# Substitutions in a minibinder against an Actinomycetes stress protein

The target, a stress protein from Actinomycetes (possibly one domain of it): MIRHILMIRWKDTFTDEIRAKWVDGLEKMQGAIPGLIHLSHGQDILKTEKSWDHVIIADFISVEDIAEYNTHPAHEAIKPYSLPNAAELAYVDFEIPQGQEHLS

The starting minibinder: SRAELEAAIARMLPNILEYLRRKGIPDPEETLRRAAAPYVAELREKLERGEVVSQDDLSAAKYNIIKDALEENGLSVK

Co-folded model of the target and the binder:
Amino acid sequence: MIRHILMIRWKDTFTDEIRAKWVDGLEKMQGAIPGLIHLSHGQDILKTEKSWDHVIIADFISVEDIAEYNTHPAHEAIKPYSLPNAAELAYVDFEIPQGQEHLS
Amino acid sequence: SRAELEAAIARMLPNILEYLRRKGIPDPEETLRRAAAPYVAELREKLERGEVVSQDDLSAAKYNIIKDALEENGLSVK
Repeated sequence: MIRHILMIRWKDTFTDEIRAKWVDGLEKMQGAIPGLIHLSHGQDILKTEKSWDHVIIADFISVEDIAEYNTHPAHEAIKPYSLPNAAELAYVDFEIPQGQEHLS
Repeated sequence: SRAELEAAIARMLPNILEYLRRKGIPDPEETLRRAAAPYVAELREKLERGEVVSQDDLSAAKYNIIKDALEENGLSVK
């Protein structure tokens, strides 16, 4: 299984109204994308100088499923809310043991 | 709750069916039915024992159903 971690720092243009639409679309993706096993996300709570603003953690069956995720209509639907309003993106993709419980 | 579990299963199974179809599995509905049965039964039994069925339990079930369905047809999750 592959774990994808995405961290985001927002511009001031990422309003509460836009955030609400983006969060709704994120949560709908979990039921819509076949190769997506699990998705979680959350806002940063420490808000330090080194903190990012938001994290997405998504688990995929295989690397090929990440490519399908990136072009899936449910994922494309949220990009207008996030991409124009993101100041920075950082991500890593790594293998996790098959059938292992997720760290939550 | 029982209603929440059945709703989660009802969303999970069609999602797996779409995955198996995209992978070209022959007779994907029957393959899904066979592969899903033990894992769906375990989720329901866990709830009947009064235990909480977590998101991790649902994710593991989805993964294991897909794994078994692919392996039955000579494929892997790799």

All structures here are computed rather than measured, so read every effect on binding as a prediction.

1. The starting design has no reliably modelled position on the target, so Y19, in its first helix, has no known partners. Does Y19R make the binder less sticky? Yes, it is predicted to be less sticky. The placement stays uncertain, so no contact explains why, and the tyrosine remains.

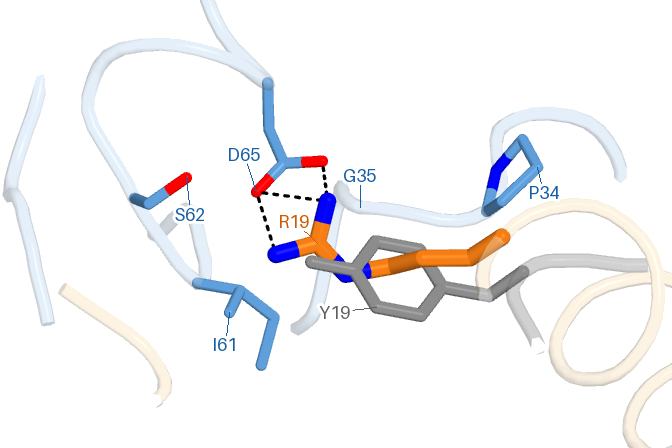
Y19R near the target's P34, I61 and D65, with the old side chain gray, the new one orange and target residues blue. These views use one predicted model apiece and draw its polar contacts as dashes; the description keeps to bonds found in a majority of the models.

2. The binder's last residue, K78, also has no known partners. Would you expect K78R to loosen the hold? No, the predicted hold is about the same. The swap conserves positive charge, leaves the placement unresolved and is not kept.

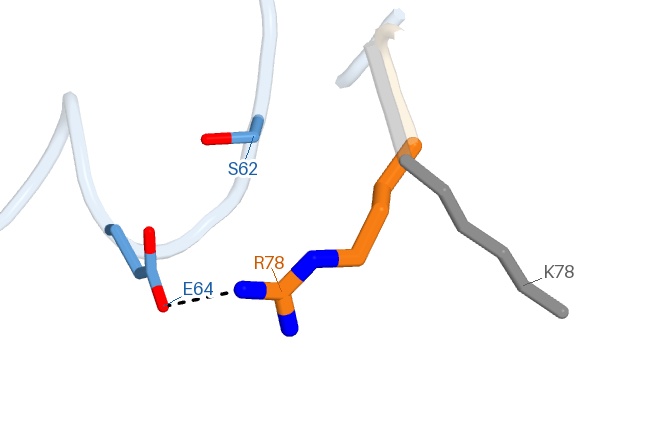
K78R with the target's S62 and E64.

3. N15 is a polar residue in the binder's first helix, likewise without assignable contacts. Does N15L strengthen, weaken or preserve binding? It strengthens it, by this prediction. The binder now settles with L15 against the target's G31, A32 and P34, small nonpolar residues that plausibly suit leucine. This becomes the working design.

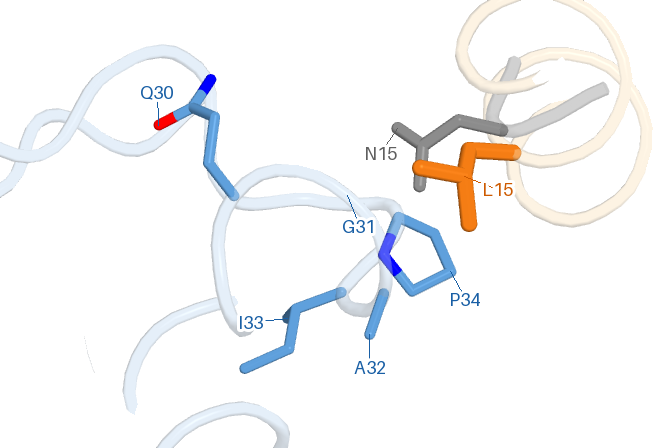
N15L with the target's G31, A32 and P34.

4. Y63, in the binder's third helix, rests against the target's M1, Q98 and G99. Suppose Y63P were introduced: what would happen? Predicted binding weakens sharply, and the binder loses its defined placement. Proline removes the aromatic surface and probably distorts the helix too. Y63 stays.

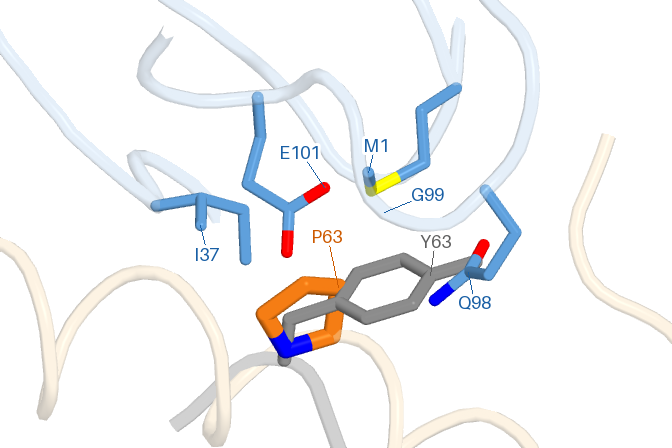
Y63P with the target's M1, Q98 and G99.

5. R11, in the binder's first helix, makes no lasting contact with the target. Is the R11Q variant less sticky? No, it is predicted to be about equally sticky. Glutamine leans on the target's G31, apparently adding little, and the substitution is set aside.

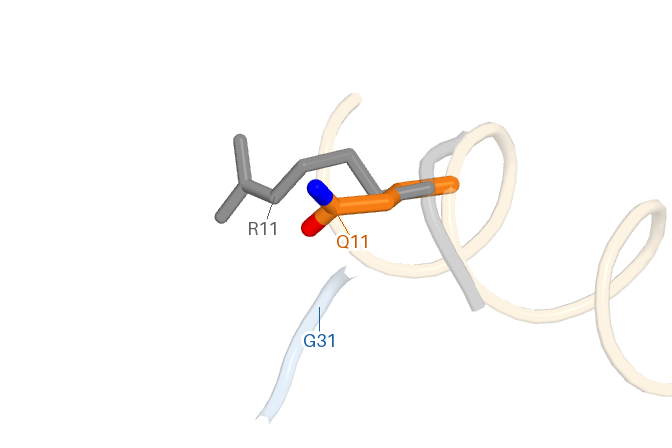
R11Q with the target's G31.

6. The binder's I66, in the third helix, meets the target's I61. Would I66D loosen the hold? Yes, the predicted hold loosens, and the placement becomes uncertain. A charged carboxylate is likely a poor partner for that hydrophobic side chain, so isoleucine remains.

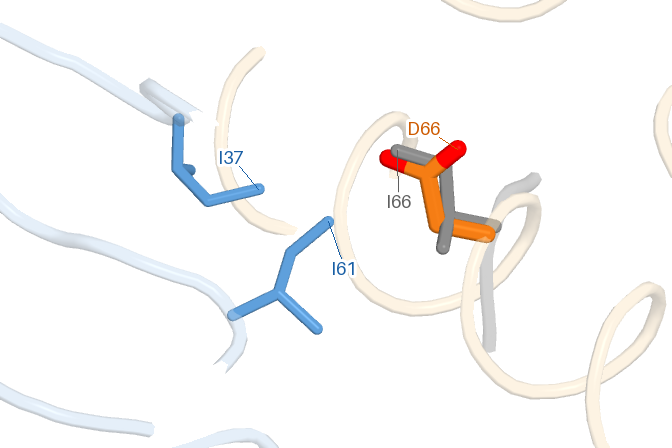
I66D with the target's I37 and I61.

7. The binder's K23 forms a salt bridge with the target's E64, while Q55 and I66 touch the target's H38 and I61, respectively. Do K23I, Q55R and I66L together strengthen, weaken or preserve binding? They greatly weaken it, by this estimate, leaving no dependable placement. Lost charge pairing or altered fit could be responsible, but no single substitution can be blamed. All are dropped.

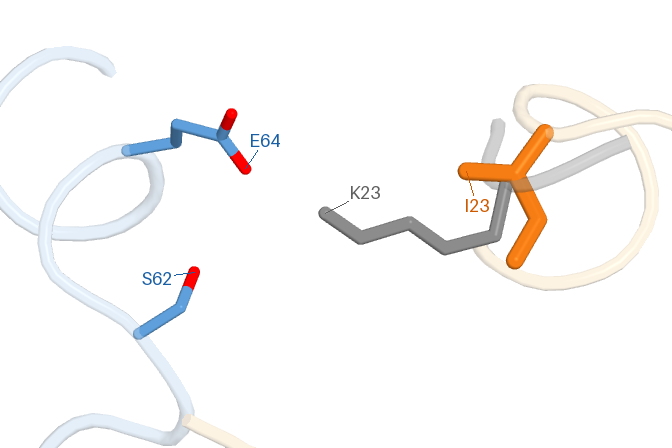
K23I with the target's S62 and E64, the variant laid onto the earlier design's pose.

8. The binder's L15 covers the target's G31, A32 and P34, Q55 touches its H38, and V77, in the tail, touches its I61. Suppose L15S, Q55H and V77F were introduced: what then? Predicted binding changes little. S15 hydrogen-bonds to the target's G31 backbone and still touches A32, while H55 and F77 retain the old partners. Elsewhere, the binder's Y19 loses the target's D65, and K62 loses its hydrogen bond to the target's P34 backbone. Gains may offset losses, and the working design stands.

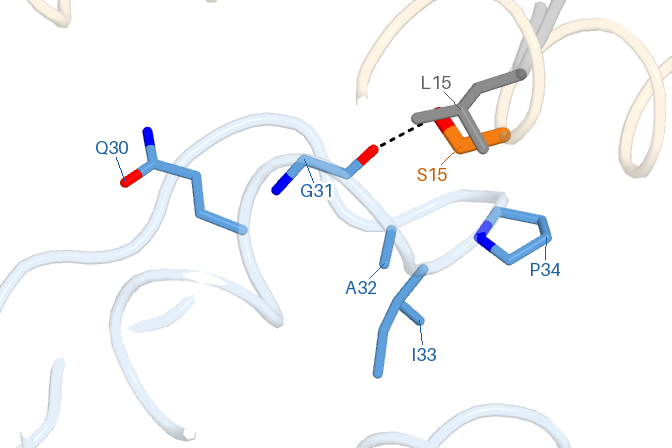
L15S with the target's G31, A32 and P34.

9. D56, in the binder's third helix, lies against the target's H102. Does D56R make the binder less sticky? No, it is predicted to be much stickier. Arginine forms a salt bridge with the target's D59 and a hydrogen bond with its H38, and the binder's Q55 now reaches the target's Q30. The longer reach and reversed charge seem to outweigh repulsion from the target's nearby R3. D56R joins the working design.

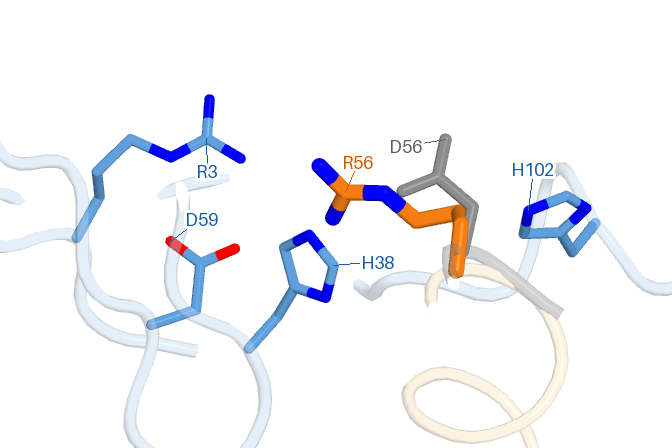
D56R with the target's R3, H38, D59 and H102.

10. The binder's S59 hydrogen-bonds to the target's H38 and I37 backbone, L15 covers the patch around the target's A32, and D57 has no regular partner. Would L15N, D57E and S59E loosen the hold? Yes, the predicted hold is far looser. N15 trades its nonpolar contacts for a hydrogen bond to the target's A32 backbone, and E57 stays unengaged. E59 bonds to the target's Q30 and H38 but no longer to the I37 backbone, while the binder's Q55 loses its contacts. New hydrogen bonds apparently cannot replace the close fit, though the individual effects are inseparable. None is kept.

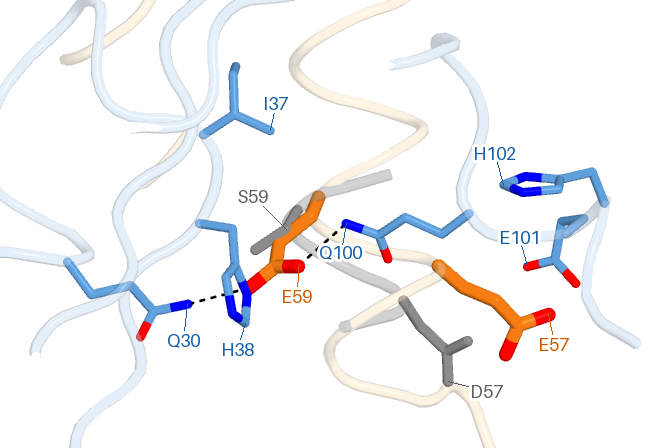
S59E and D57E with the target's Q30, I37, H38 and H102.

11. The binder's R11 is still unengaged, R22 in the first helix pairs with the target's E68, and V77 touches the target's I61. Do R11Q, R22K and V77S strengthen, weaken or preserve binding? They strengthen it, by this prediction. Q11 touches the target's G31 and hydrogen-bonds to its backbone, K22 only grazes E68, and S77 has no lasting partner. The new bond may help, but R11Q alone was neutral in an earlier design, so the credit stays with the group. All three carry forward.

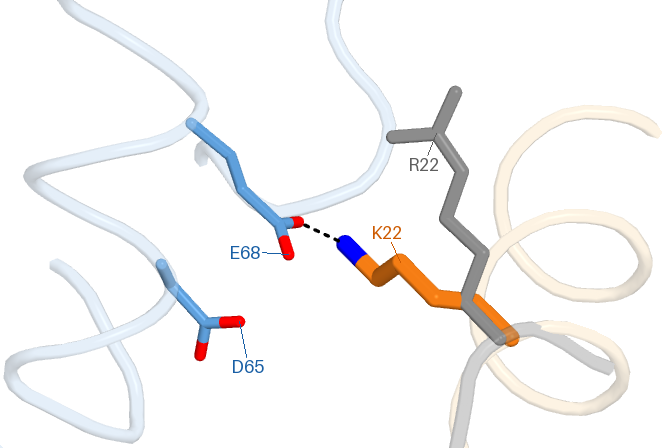
R22K with the target's D65 and E68.

12. The binder's S59 still bonds to the target's H38 and I37 backbone. Suppose S59I were introduced alone: what would happen? Predicted binding falls steeply. Isoleucine touches H38 but makes neither hydrogen bond, and the binder's Q11, Q55 and K62 lose contacts too. With round 10, this suggests a tight site suited to a small polar side chain. Serine stays.

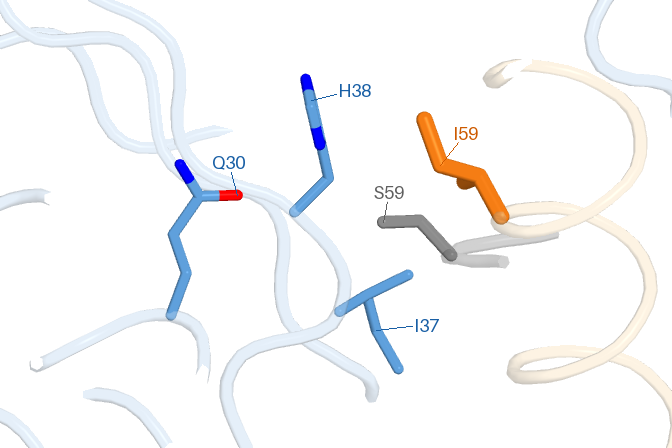
S59I with the target's Q30, I37 and H38.

13. The binder's L15 spans the target's G31, A32 and P34. Is the L15H variant less sticky? Yes, far less, as modelled. Histidine bonds to the A32 backbone but loses P34, while the binder's Q11 and K23 lose contacts with the target's G31 and D65, respectively. Since little serine was tolerated in round 8's combination, the ring's shape may matter more than polarity alone. Leucine stays.

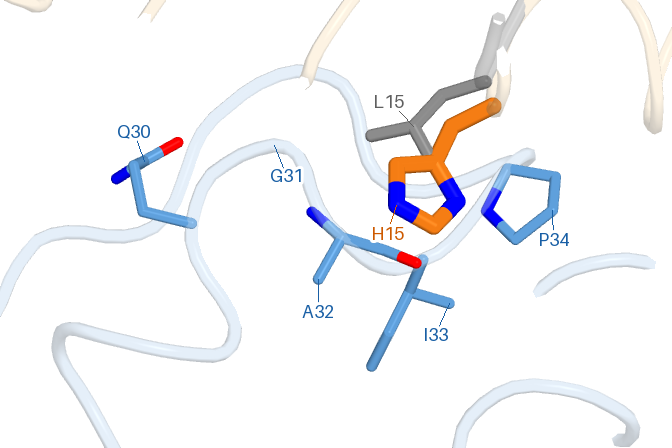
L15H with the target's G31, A32 and P34.

14. The binder's Y19 lies across the target's P34, G35, I61 and D65, hydrogen-bonding to the last. Would Y19I loosen the hold? Yes, the predicted hold loosens greatly. Isoleucine reaches only P34, and the binder's K23 loses its salt bridges. Tyrosine, which stays, probably fits because it combines a broad ring with a hydroxyl, something arginine also failed to offer.

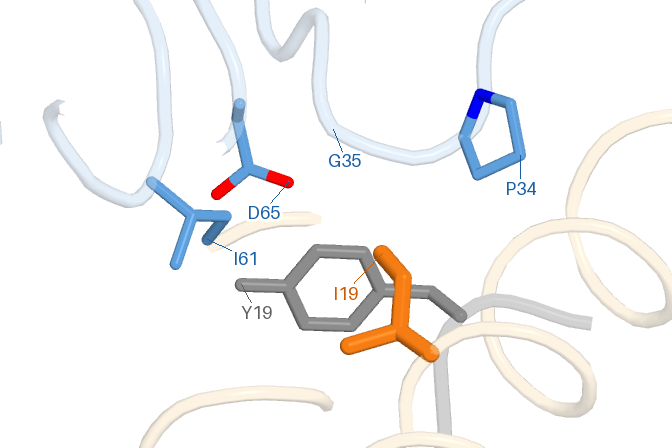
Y19I with the target's P34, G35, I61 and D65.

15. In the working design, K78 has no persistent target partner. Does K78R now strengthen, weaken or preserve binding? It roughly preserves it, by this estimate. Arginine finds no partner either, suggesting that the tip of the tail contributes little. It is not adopted.

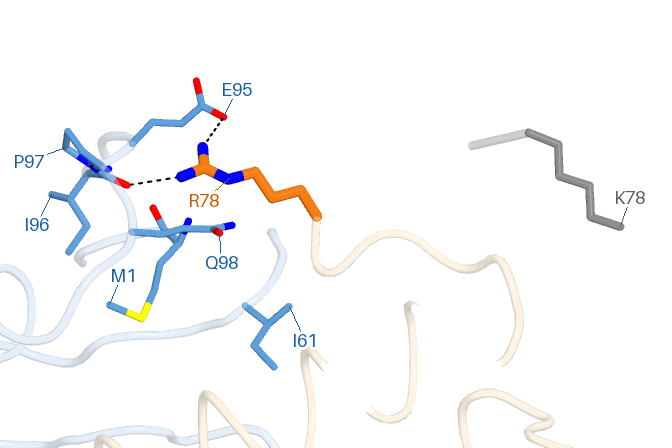
K78R with the target's M1, I61 and Q98, the old binder laid onto the new pose.

16. The binder's I66 still sits against the target's I61. Suppose I66T were introduced: what would follow? Predicted binding becomes much weaker. Threonine still touches I61, but the binder's Q11, K23 and Q55 each lose contacts. Isoleucine's larger hydrophobic surface may help seat the whole binder, and it is retained.

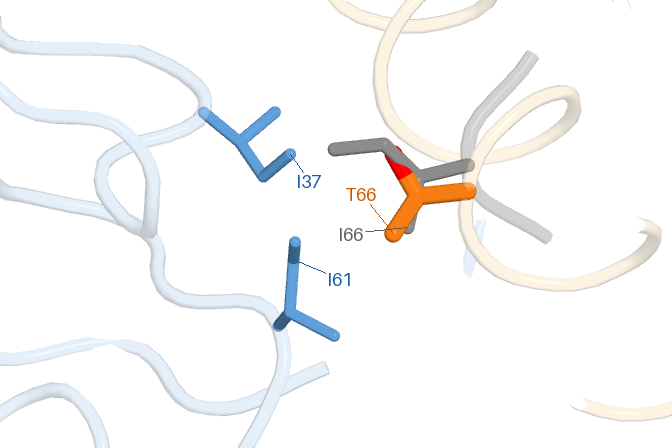
I66T with the target's I37 and I61.

17. The binder's K23 forms salt bridges with the target's E64 and D65. Does K23R make the binder less sticky? No, predicted stickiness is about equal. Arginine holds neither bridge steadily, so these exact pairings may be dispensable while a positive charge remains nearby. Lysine stays.

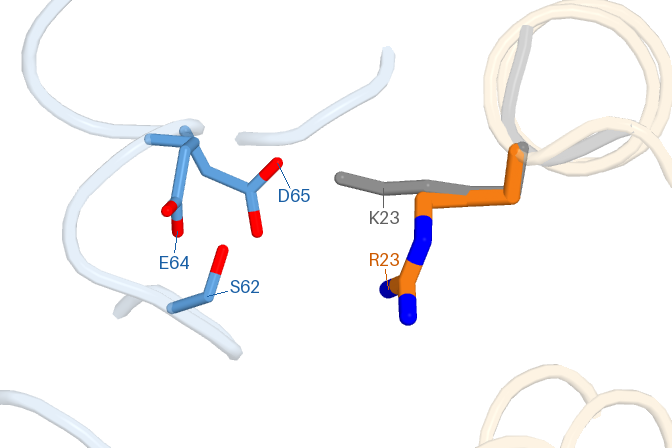
K23R with the target's E64 and D65.

18. The binder's Q55 rests against the target's Q30 and H38. Would you expect Q55L to loosen the hold? Yes, the predicted hold loosens. Leucine touches the same residues, so the contacts alone don't explain it. These polar neighbours may prefer a polar partner, consistent with histidine's tolerance in round 8's combination. Glutamine remains.

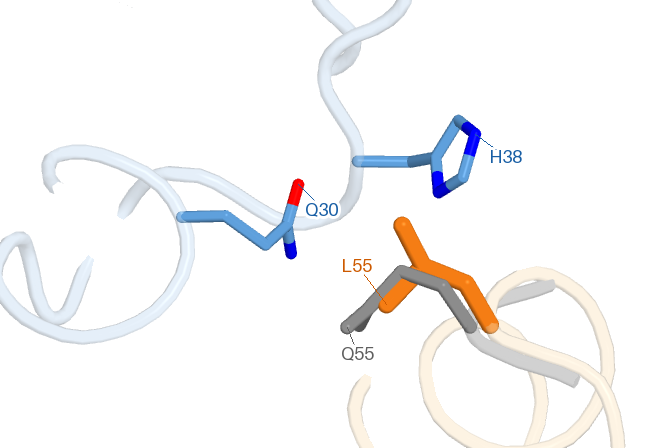
Q55L with the target's Q30 and H38.

19. K67, in the binder's third helix, only brushes the target's Q98. Does K67H strengthen, weaken or preserve binding? It roughly preserves it, by this prediction. Histidine's contact is just as marginal, as might be expected at the edge of an interface, and it is not kept.

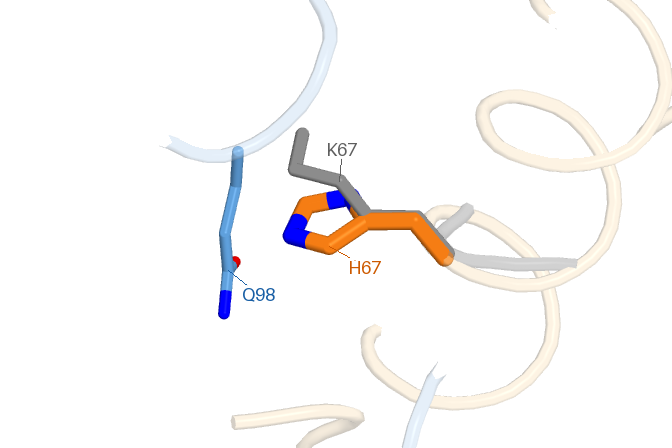
K67H with the target's Q98.

The best design overall comes from round 11 and carries R11Q, N15L, R22K, D56R and V77S. It has a confidently modelled interface and is predicted to bind far better than the start.

Its sequence: SRAELEAAIAQMLPLILEYLRKKGIPDPEETLRRAAAPYVAELREKLERGEVVSQRDLSAAKYNIIKDALEENGLSSK

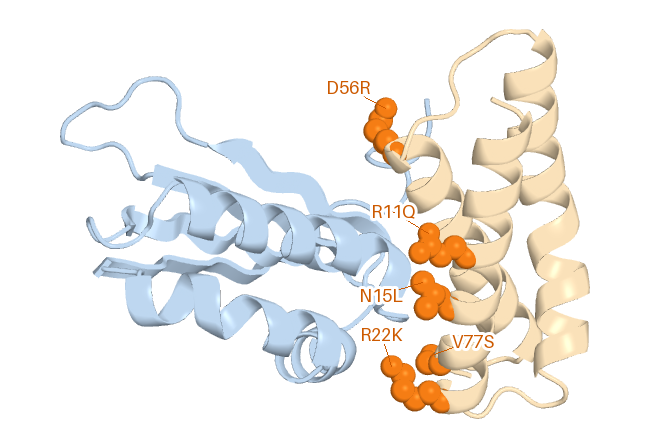
The final complex, with the target pale blue, the binder pale orange and side chains that differ from the start as orange spheres.

The predictions favor a binder that grips the target's G31 to H38 stretch and nearby I61 with two helices. On the first helix, they favor leucine at 15 against the target's G31, A32 and P34, and tyrosine at 19 reaching from P34 to D65. Glutamine at 11 can bond to the target's G31 backbone, and either lysine or arginine serves at 23, near its acidic E64 and D65.

On the third helix, they favor a small serine at 59 for the target's I37 backbone and H38, isoleucine at 66 against its I61, and polar glutamine at 55. Arginine at 56 gives the largest predicted gain, though in the final model it bonds to the target's E101 backbone rather than to D59. The binder's Y63 meets the target's M1, I61 and Q98, and K62, never substituted, bonds to the target's backbone at I33, P34 and L36.

The predictions argue against histidine at binder position 15, losing the ring at 19, leucine at 55, bulk at 59, proline at 63 and polar side chains at 66. The swaps tried at 67 and 78 make little predicted difference.